# Designing a minibinder for methionyl-tRNA formyltransferase

The binder covers a helix and its neighboring loops on bacterial methionyl-tRNA formyltransferase. This surface runs from polar residues and arginines, across an alanine and a leucine, to a loop bearing proline and tryptophan. The 63-residue minibinder lays two helices against it. All structures and outcomes here are predictions, with no measured affinities behind them.

Target sequence: MQPDTGVTYAPRLTSEDGRIDWTQNATTIDRQIRALTPWPGTFTTLEDGTVIKIGGGIPLPGNPIAQQPGTVVDDQLTVACATGCIRLTRLQRPGRGMMEADAFLRGQPLPVGTCLGSPAPDSTP

Starting binder: GEEEITEENFQQFRKNFLEILEEVARDLESNDEERRKQSKKDYKIFLERFEKIRNRFLAQQNQ

Structure prediction before any mutation:
Amino acid sequence: MQPDTGVTYAPRLTSEDGRIDWTQNATTIDRQIRALTPWPGTFTTLEDGTVIKIGGGIPLPGNPIAQQPGTVVDDQLTVACATGCIRLTRLQRPGRGMMEADAFLRGQPLPVGTCLGSPAPDSTP
Amino acid sequence: GEEEITEENFQQFRKNFLEILEEVARDLESNDEERRKQSKKDYKIFLERFEKIRNRFLAQQNQ
Repeated sequence: MQPDTGVTYAPRLTSEDGRIDWTQNATTIDRQIRALTPWPGTFTTLEDGTVIKIGGGIPLPGNPIAQQPGTVVDDQLTVACATGCIRLTRLQRPGRGMMEADAFLRGQPLPVGTCLGSPAPDSTP
Repeated sequence: GEEEITEENFQQFRKNFLEILEEVARDLESNDEERRKQSKKDYKIFLERFEKIRNRFLAQQNQ
């Protein structure tokens, strides 16, 4: 689905270009991160709306049992995708610099089961 | 605050994009049908994204 009138297009090239869609394959997401880093950047969101910029990831083979795309599946910030998983390696929260995942998790825990990129579950009416 | 595309940002983006395109092009020639299918999707996604940003950069140059 696409907006018909394009009310937000053209004047503002912003976060939409870097928004990670976890329903894509891990390989595609890894390529997106690498293509857009450091500029314009890629990001995801926490359930509370906090924007987290993503600066690096490592796609991993295999697909853990039936996890919803965007779900954190281990304690090393591995996130389920439509196919495969991606381990996020560099992240940035608002007001802070880009940092390694282990440092990021000390300031912002993201336990197993956390859902990233939590837009409305149904995309559009 | 990130609306204007600097020459430096665009050149870095262009370099990154070309590297990704080379990966995708190799997979388009894979003997693995699933890899070819995924690569066709990726090629379209990344090409459309590149053209959008390139066109915005060029439009900026004409201001």

Each mutant is built from, and compared with, the best design so far, called the incumbent. Edits always refer to binder residues.

## N9→K

Problem: What does N9→K, which adds a positive charge to the binder's first helix, do to predicted affinity?

Solution: It stays about the same, and the incumbent remains. Lysine rests against target W39 just as asparagine does, so the charge seems to add nothing useful.

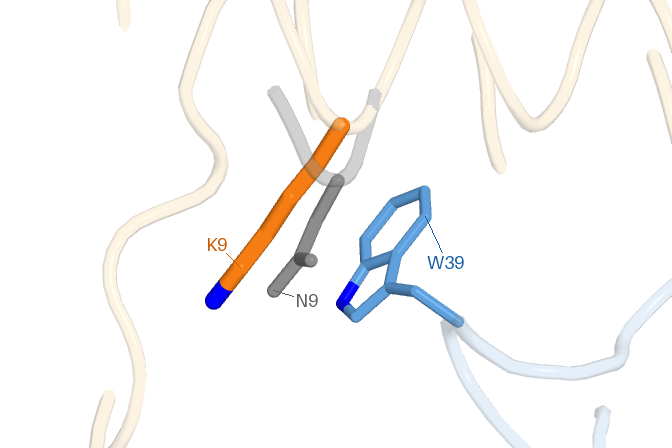
N9→K beside target W39, with the old side chain gray, the new one orange and the target blue. Throughout, dashed lines are the polar contacts of just the one model drawn; the text counts only contacts that most of the models share.

## V24→W

Problem: How does the design fare with V24→W, a much larger side chain in the first helix?

Solution: The modelled interface deteriorates, so valine stays. Both residues lie against target R31. Tryptophan gains no new partner, and its bulk may be hard to accommodate beside an arginine that also pairs with the binder's acidic residues.

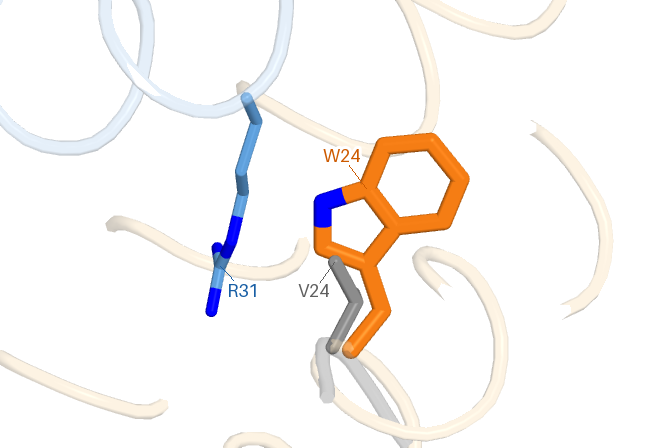
V24→W with target R31.

## Q38→N

Problem: Q38→N shortens an amide side chain in the second helix. What follows?

Solution: Predicted affinity is higher, and this mutant becomes the incumbent. Glutamine hydrogen-bonds to target N25 and T28 and nestles against N25, whereas asparagine keeps only the bond to N25. The contacts alone do not explain the gain, though a shorter side chain may give up less freedom on binding.

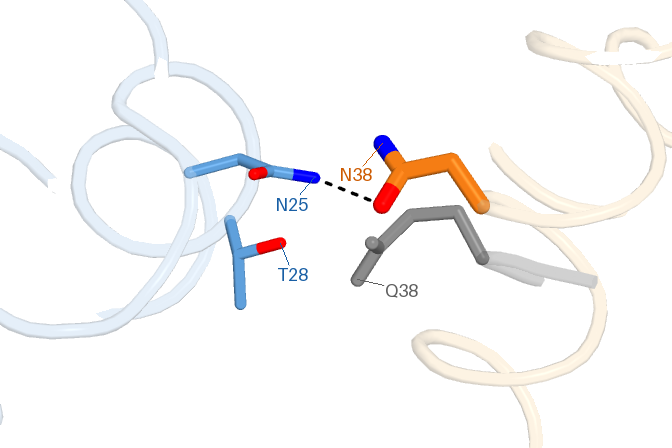
Q38→N with target N25 and T28.

## E2→K

Problem: Does reversing a charge in the binder's opening loop, E2→K, alter the prediction?

Solution: There is no appreciable change, and glutamate is kept. It only grazes target Y9, and lysine finds no lasting partner. The position is probably too peripheral for its charge to matter.

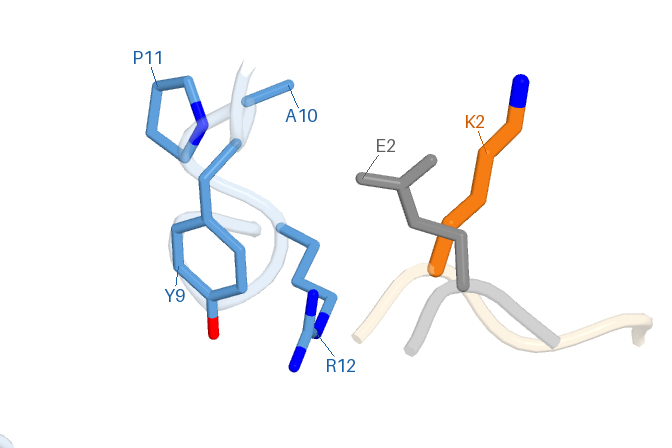
E2→K near target Y9, A10, P11 and R12.

## F10→Y

Problem: F10→Y adds a hydroxyl to a ring in the first helix. How does the mutant compare?

Solution: It comes out level with the incumbent and is set aside. Phenylalanine just brushes target W39, while tyrosine makes no consistent contact with the target. So faint a touch apparently costs little to lose.

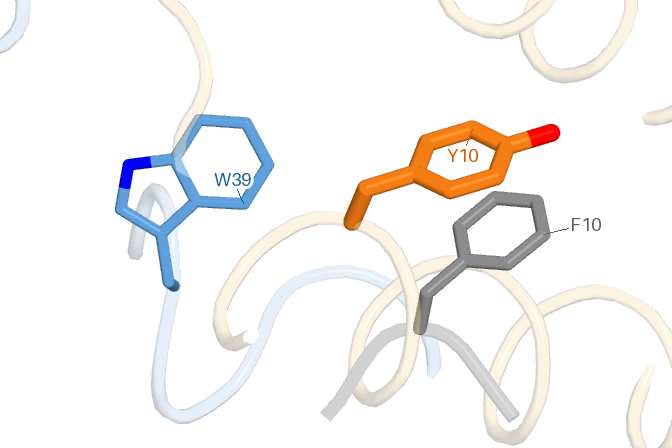
F10→Y with target W39.

## F17→I

Problem: What happens when F17→I replaces a ring in the first helix with a branched aliphatic side chain?

Solution: The modelled interface improves, giving a new incumbent that carries N38 and I17. Both side chains sit against target A35, so no new partner accounts for the gain. The smaller isoleucine may let the helix settle more comfortably over the alanine.

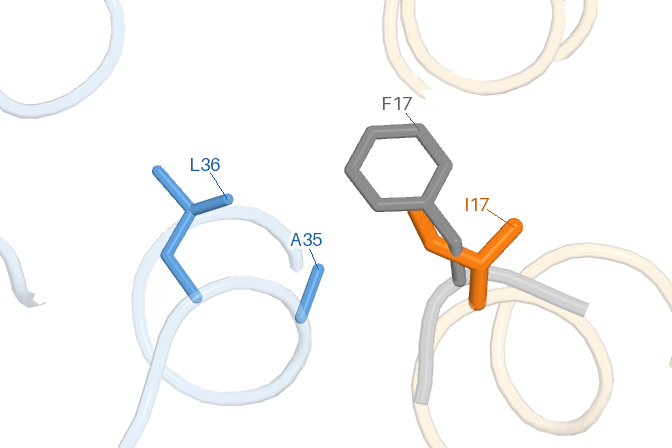
F17→I with target A35 and L36.

## N9→E

Problem: What is the effect of a negative charge in the first helix, introduced by N9→E?

Solution: Predicted affinity holds steady, and asparagine stays. Glutamate also leans on target W39, while elsewhere binder K52 comes to rest against target D17. With amide, base and acid performing alike, position 9 appears indifferent to charge.

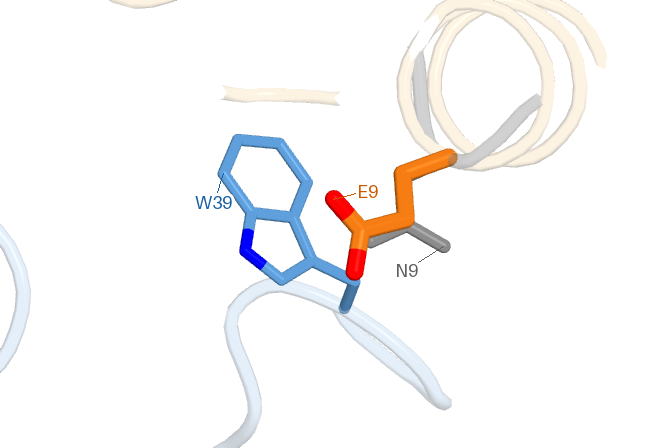
N9→E with target W39, the old binder overlaid on the new pose.

## N38→D

Problem: N38→D turns an amide in the second helix into an acid of similar size. Does the prediction move?

Solution: Hardly at all, so N38 is retained. Aspartate preserves the hydrogen bond to target N25. Taken with the glutamine result, this suggests that length matters more here than charge.

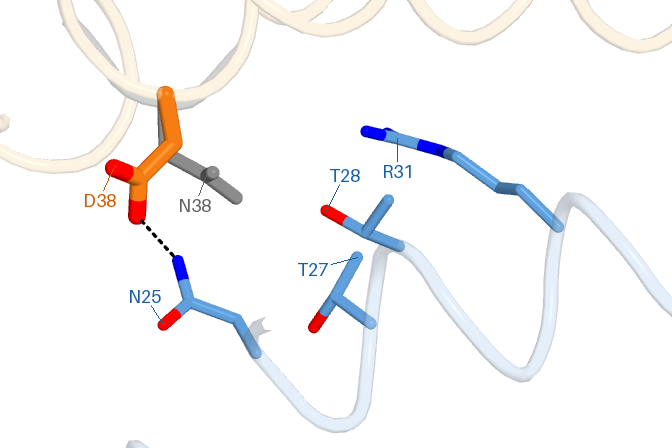
N38→D with target N25, T27, T28 and R31.

## D42→Y

Problem: How does D42→Y, an aromatic residue in place of an acid in the second helix, affect the design?

Solution: Predicted affinity is lower, and the mutant is dropped. Aspartate forms a salt bridge with target R31 and both touches and hydrogen-bonds to target T28. Tyrosine still touches T28 but hydrogen-bonds to target Q24 instead, and the salt bridge is gone. Binder N38 also loses its bond to target N25, and binder E23 its packing against R31. The new hydrogen bond seems poor compensation.

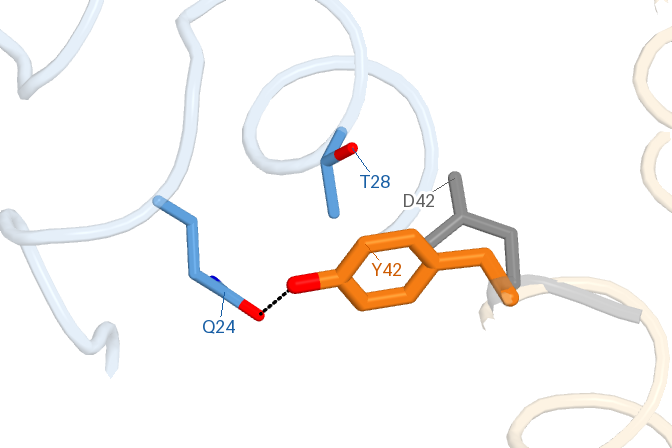
D42→Y with target Q24 and T28, the old binder overlaid on the new pose.

## D42→E

Problem: What comes of lengthening the same acid with D42→E?

Solution: The modelled interface is about as good as before, and the incumbent stands. Glutamate keeps the salt bridge to target R31 and the hydrogen bond and packing with target T28, and also lies along R31. Binder E23 stops packing against R31, while binder R49 gains a hydrogen bond to the backbone of target D17. Either acid can apparently do the job.

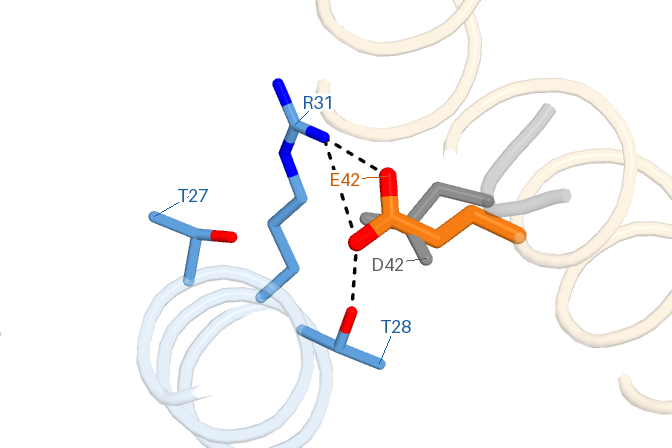
D42→E with target T27, T28 and R31.

## D42→I

Problem: D42→I makes this position hydrophobic. How does that turn out?

Solution: The modelled interface deteriorates, and aspartate stays. Isoleucine touches target T28 but can supply neither the hydrogen bond nor the salt bridge to target R31. As with tyrosine, binder N38 loses its bond to target N25 and binder E23 its packing against R31. The variants together point to a need for a carboxylate here.

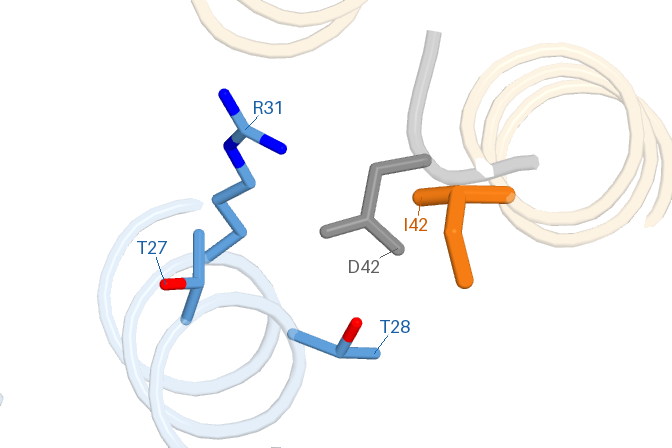
D42→I with target T27, T28 and R31.

## I20→R

Problem: What does I20→R, a long, basic side chain in the middle of the first helix, do?

Solution: It gives lower predicted affinity and is discarded. Like isoleucine, arginine lies against target R31, R34 and A35, but it brings a positive charge close to R34, and repulsion is the likely cost. Binder R49 gains a backbone hydrogen bond to target D17 and binder E23 loses packing against R31, but both shifts also accompany the neutral D42→E.

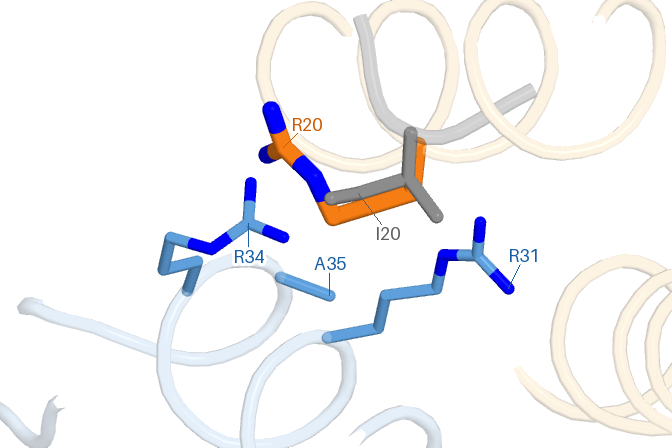
I20→R with target R31, R34 and A35.

## I20→V

Problem: I20→V trims one carbon from the same position. What is the result?

Solution: Predicted affinity is higher, and the incumbent now carries N38, I17 and V20. Valine keeps contact with target R31 and A35 but no longer reaches R34. Elsewhere, binder E2 settles against target R12 and binder K52 against target D17, while binder E23 loses packing against R31. A compact, uncharged residue may let the whole binder seat better.

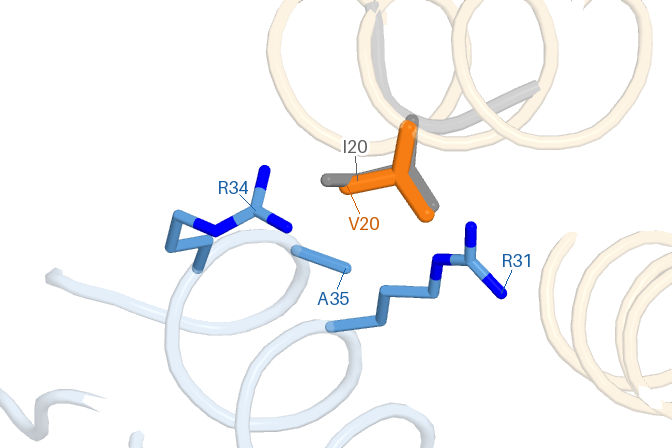
I20→V with target R31, R34 and A35, the old binder overlaid on the new pose.

## K41→R

Problem: Does swapping one basic residue for another in the second helix, K41→R, make a difference?

Solution: The prediction is essentially unchanged, so lysine remains. It hydrogen-bonds to target T28, whereas arginine merely skims target Q24. Packing against target D17 also passes from binder K52 to binder R49. The lysine's hydrogen bond looks dispensable.

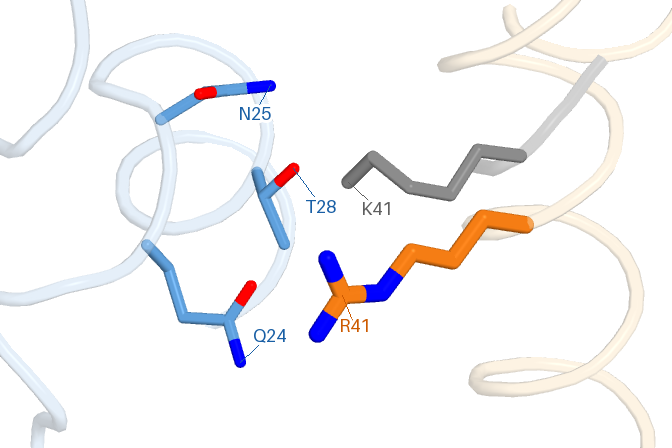
K41→R with target Q24, N25 and T28.

## F13→L

Problem: How does the design respond to F13→L, which exchanges a ring in the first helix for an aliphatic side chain?

Solution: The modelled interface deteriorates, and phenylalanine is kept. Leucine still meets target L36 and W39, but packing is lost between binder Q12 and target P38, binder I17 and target A35, and binder K52 and target D17. The broad ring probably fills this hydrophobic patch better and steadies the surrounding contacts.

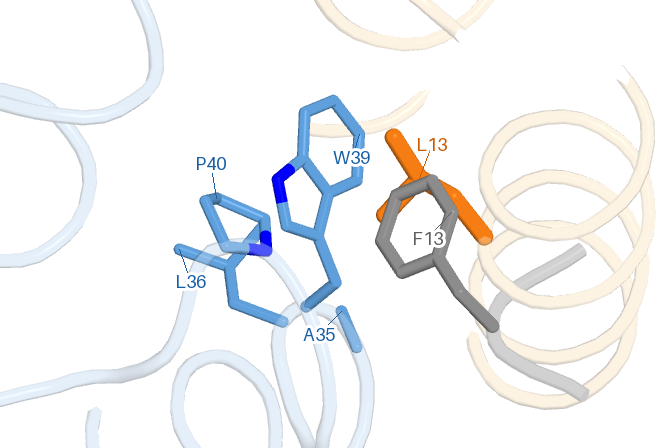
F13→L with target A35, L36, W39 and P40.

## N16→S

Problem: N16→S places a smaller polar residue in the first helix. What happens to predicted affinity?

Solution: It is much the same, and asparagine stays. Both residues touch target A35, but serine lacks the hydrogen bond to the backbone of target T37. That bond seems to contribute little overall.

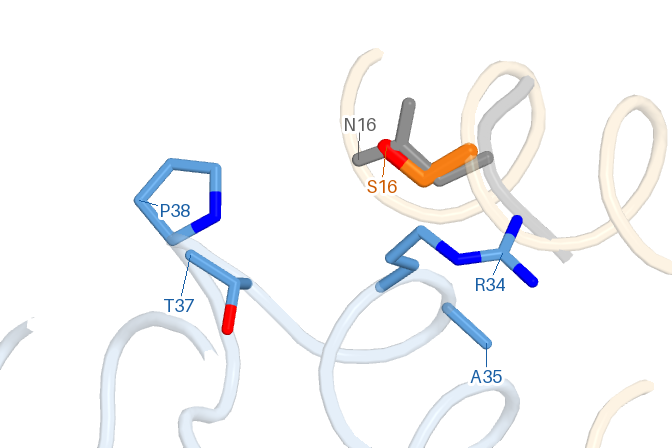
N16→S with target R34, A35, T37 and P38.

## Q11→L

Problem: What does the hydrophobic substitution Q11→L in the first helix bring?

Solution: The modelled interface neither improves nor deteriorates, and the incumbent is retained. Neither side chain engages the target consistently, which likely explains the tie. Binder E2 loses its contact with target R12 at no evident cost.

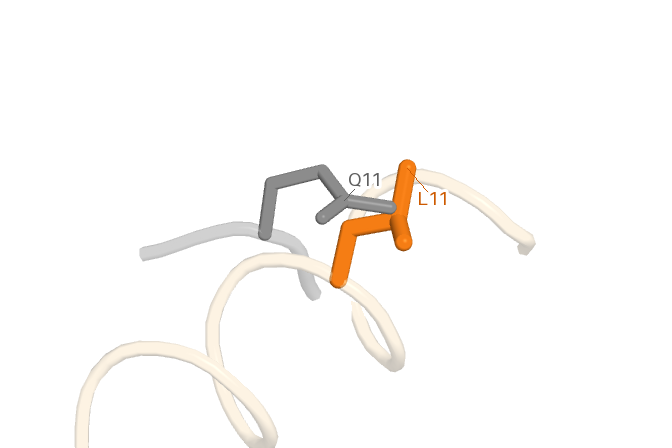
Q11→L, with no target residue close enough to be drawn.

## The final design: Q38→N/F17→I/I20→V

The best design overall combines Q38→N/F17→I/I20→V. Its predicted affinity is far higher than that of the starting binder, and its interface is modelled with confidence.

Final binder: GEEEITEENFQQFRKNILEVLEEVARDLESNDEERRKNSKKDYKIFLERFEKIRNRFLAQQNQ

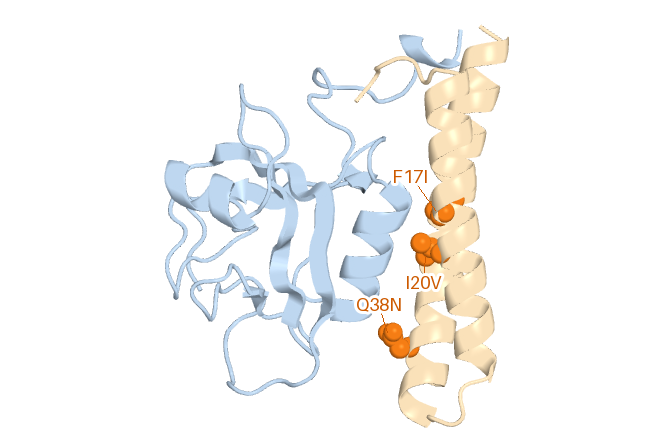
The final complex, with the target pale blue, the binder pale orange and the side chains that differ from the start as orange spheres.

## What this target wants from a binder

The predictions favor acids around the target's arginines. Binder position 42 does best with aspartate or glutamate, pairing with target R31 and hydrogen-bonding to target T28. Binder E23 and D27 add salt bridges to R31, and E23 also reaches target R34, though neither is tested by an edit.

Over target L36 and W39, the predictions prefer phenylalanine to leucine at binder position 13. Along target R31 and A35, they favor compact hydrophobic residues: isoleucine at binder position 17 and valine at 20 and 24. Binder position 38 suits a short polar residue, asparagine or aspartate, that hydrogen-bonds to target N25. Binder I5, F46, R49, K52 and I53 extend the modelled interface, but their preferences remain untested.

Binder positions 2, 9, 10, 11, 16 and 41 tolerate the edits tried without gaining from them. The changes to avoid, by these predictions, are removing the acid at 42, placing arginine at 20 beside target R34, putting a bulky ring at 24 and giving up the ring at 13.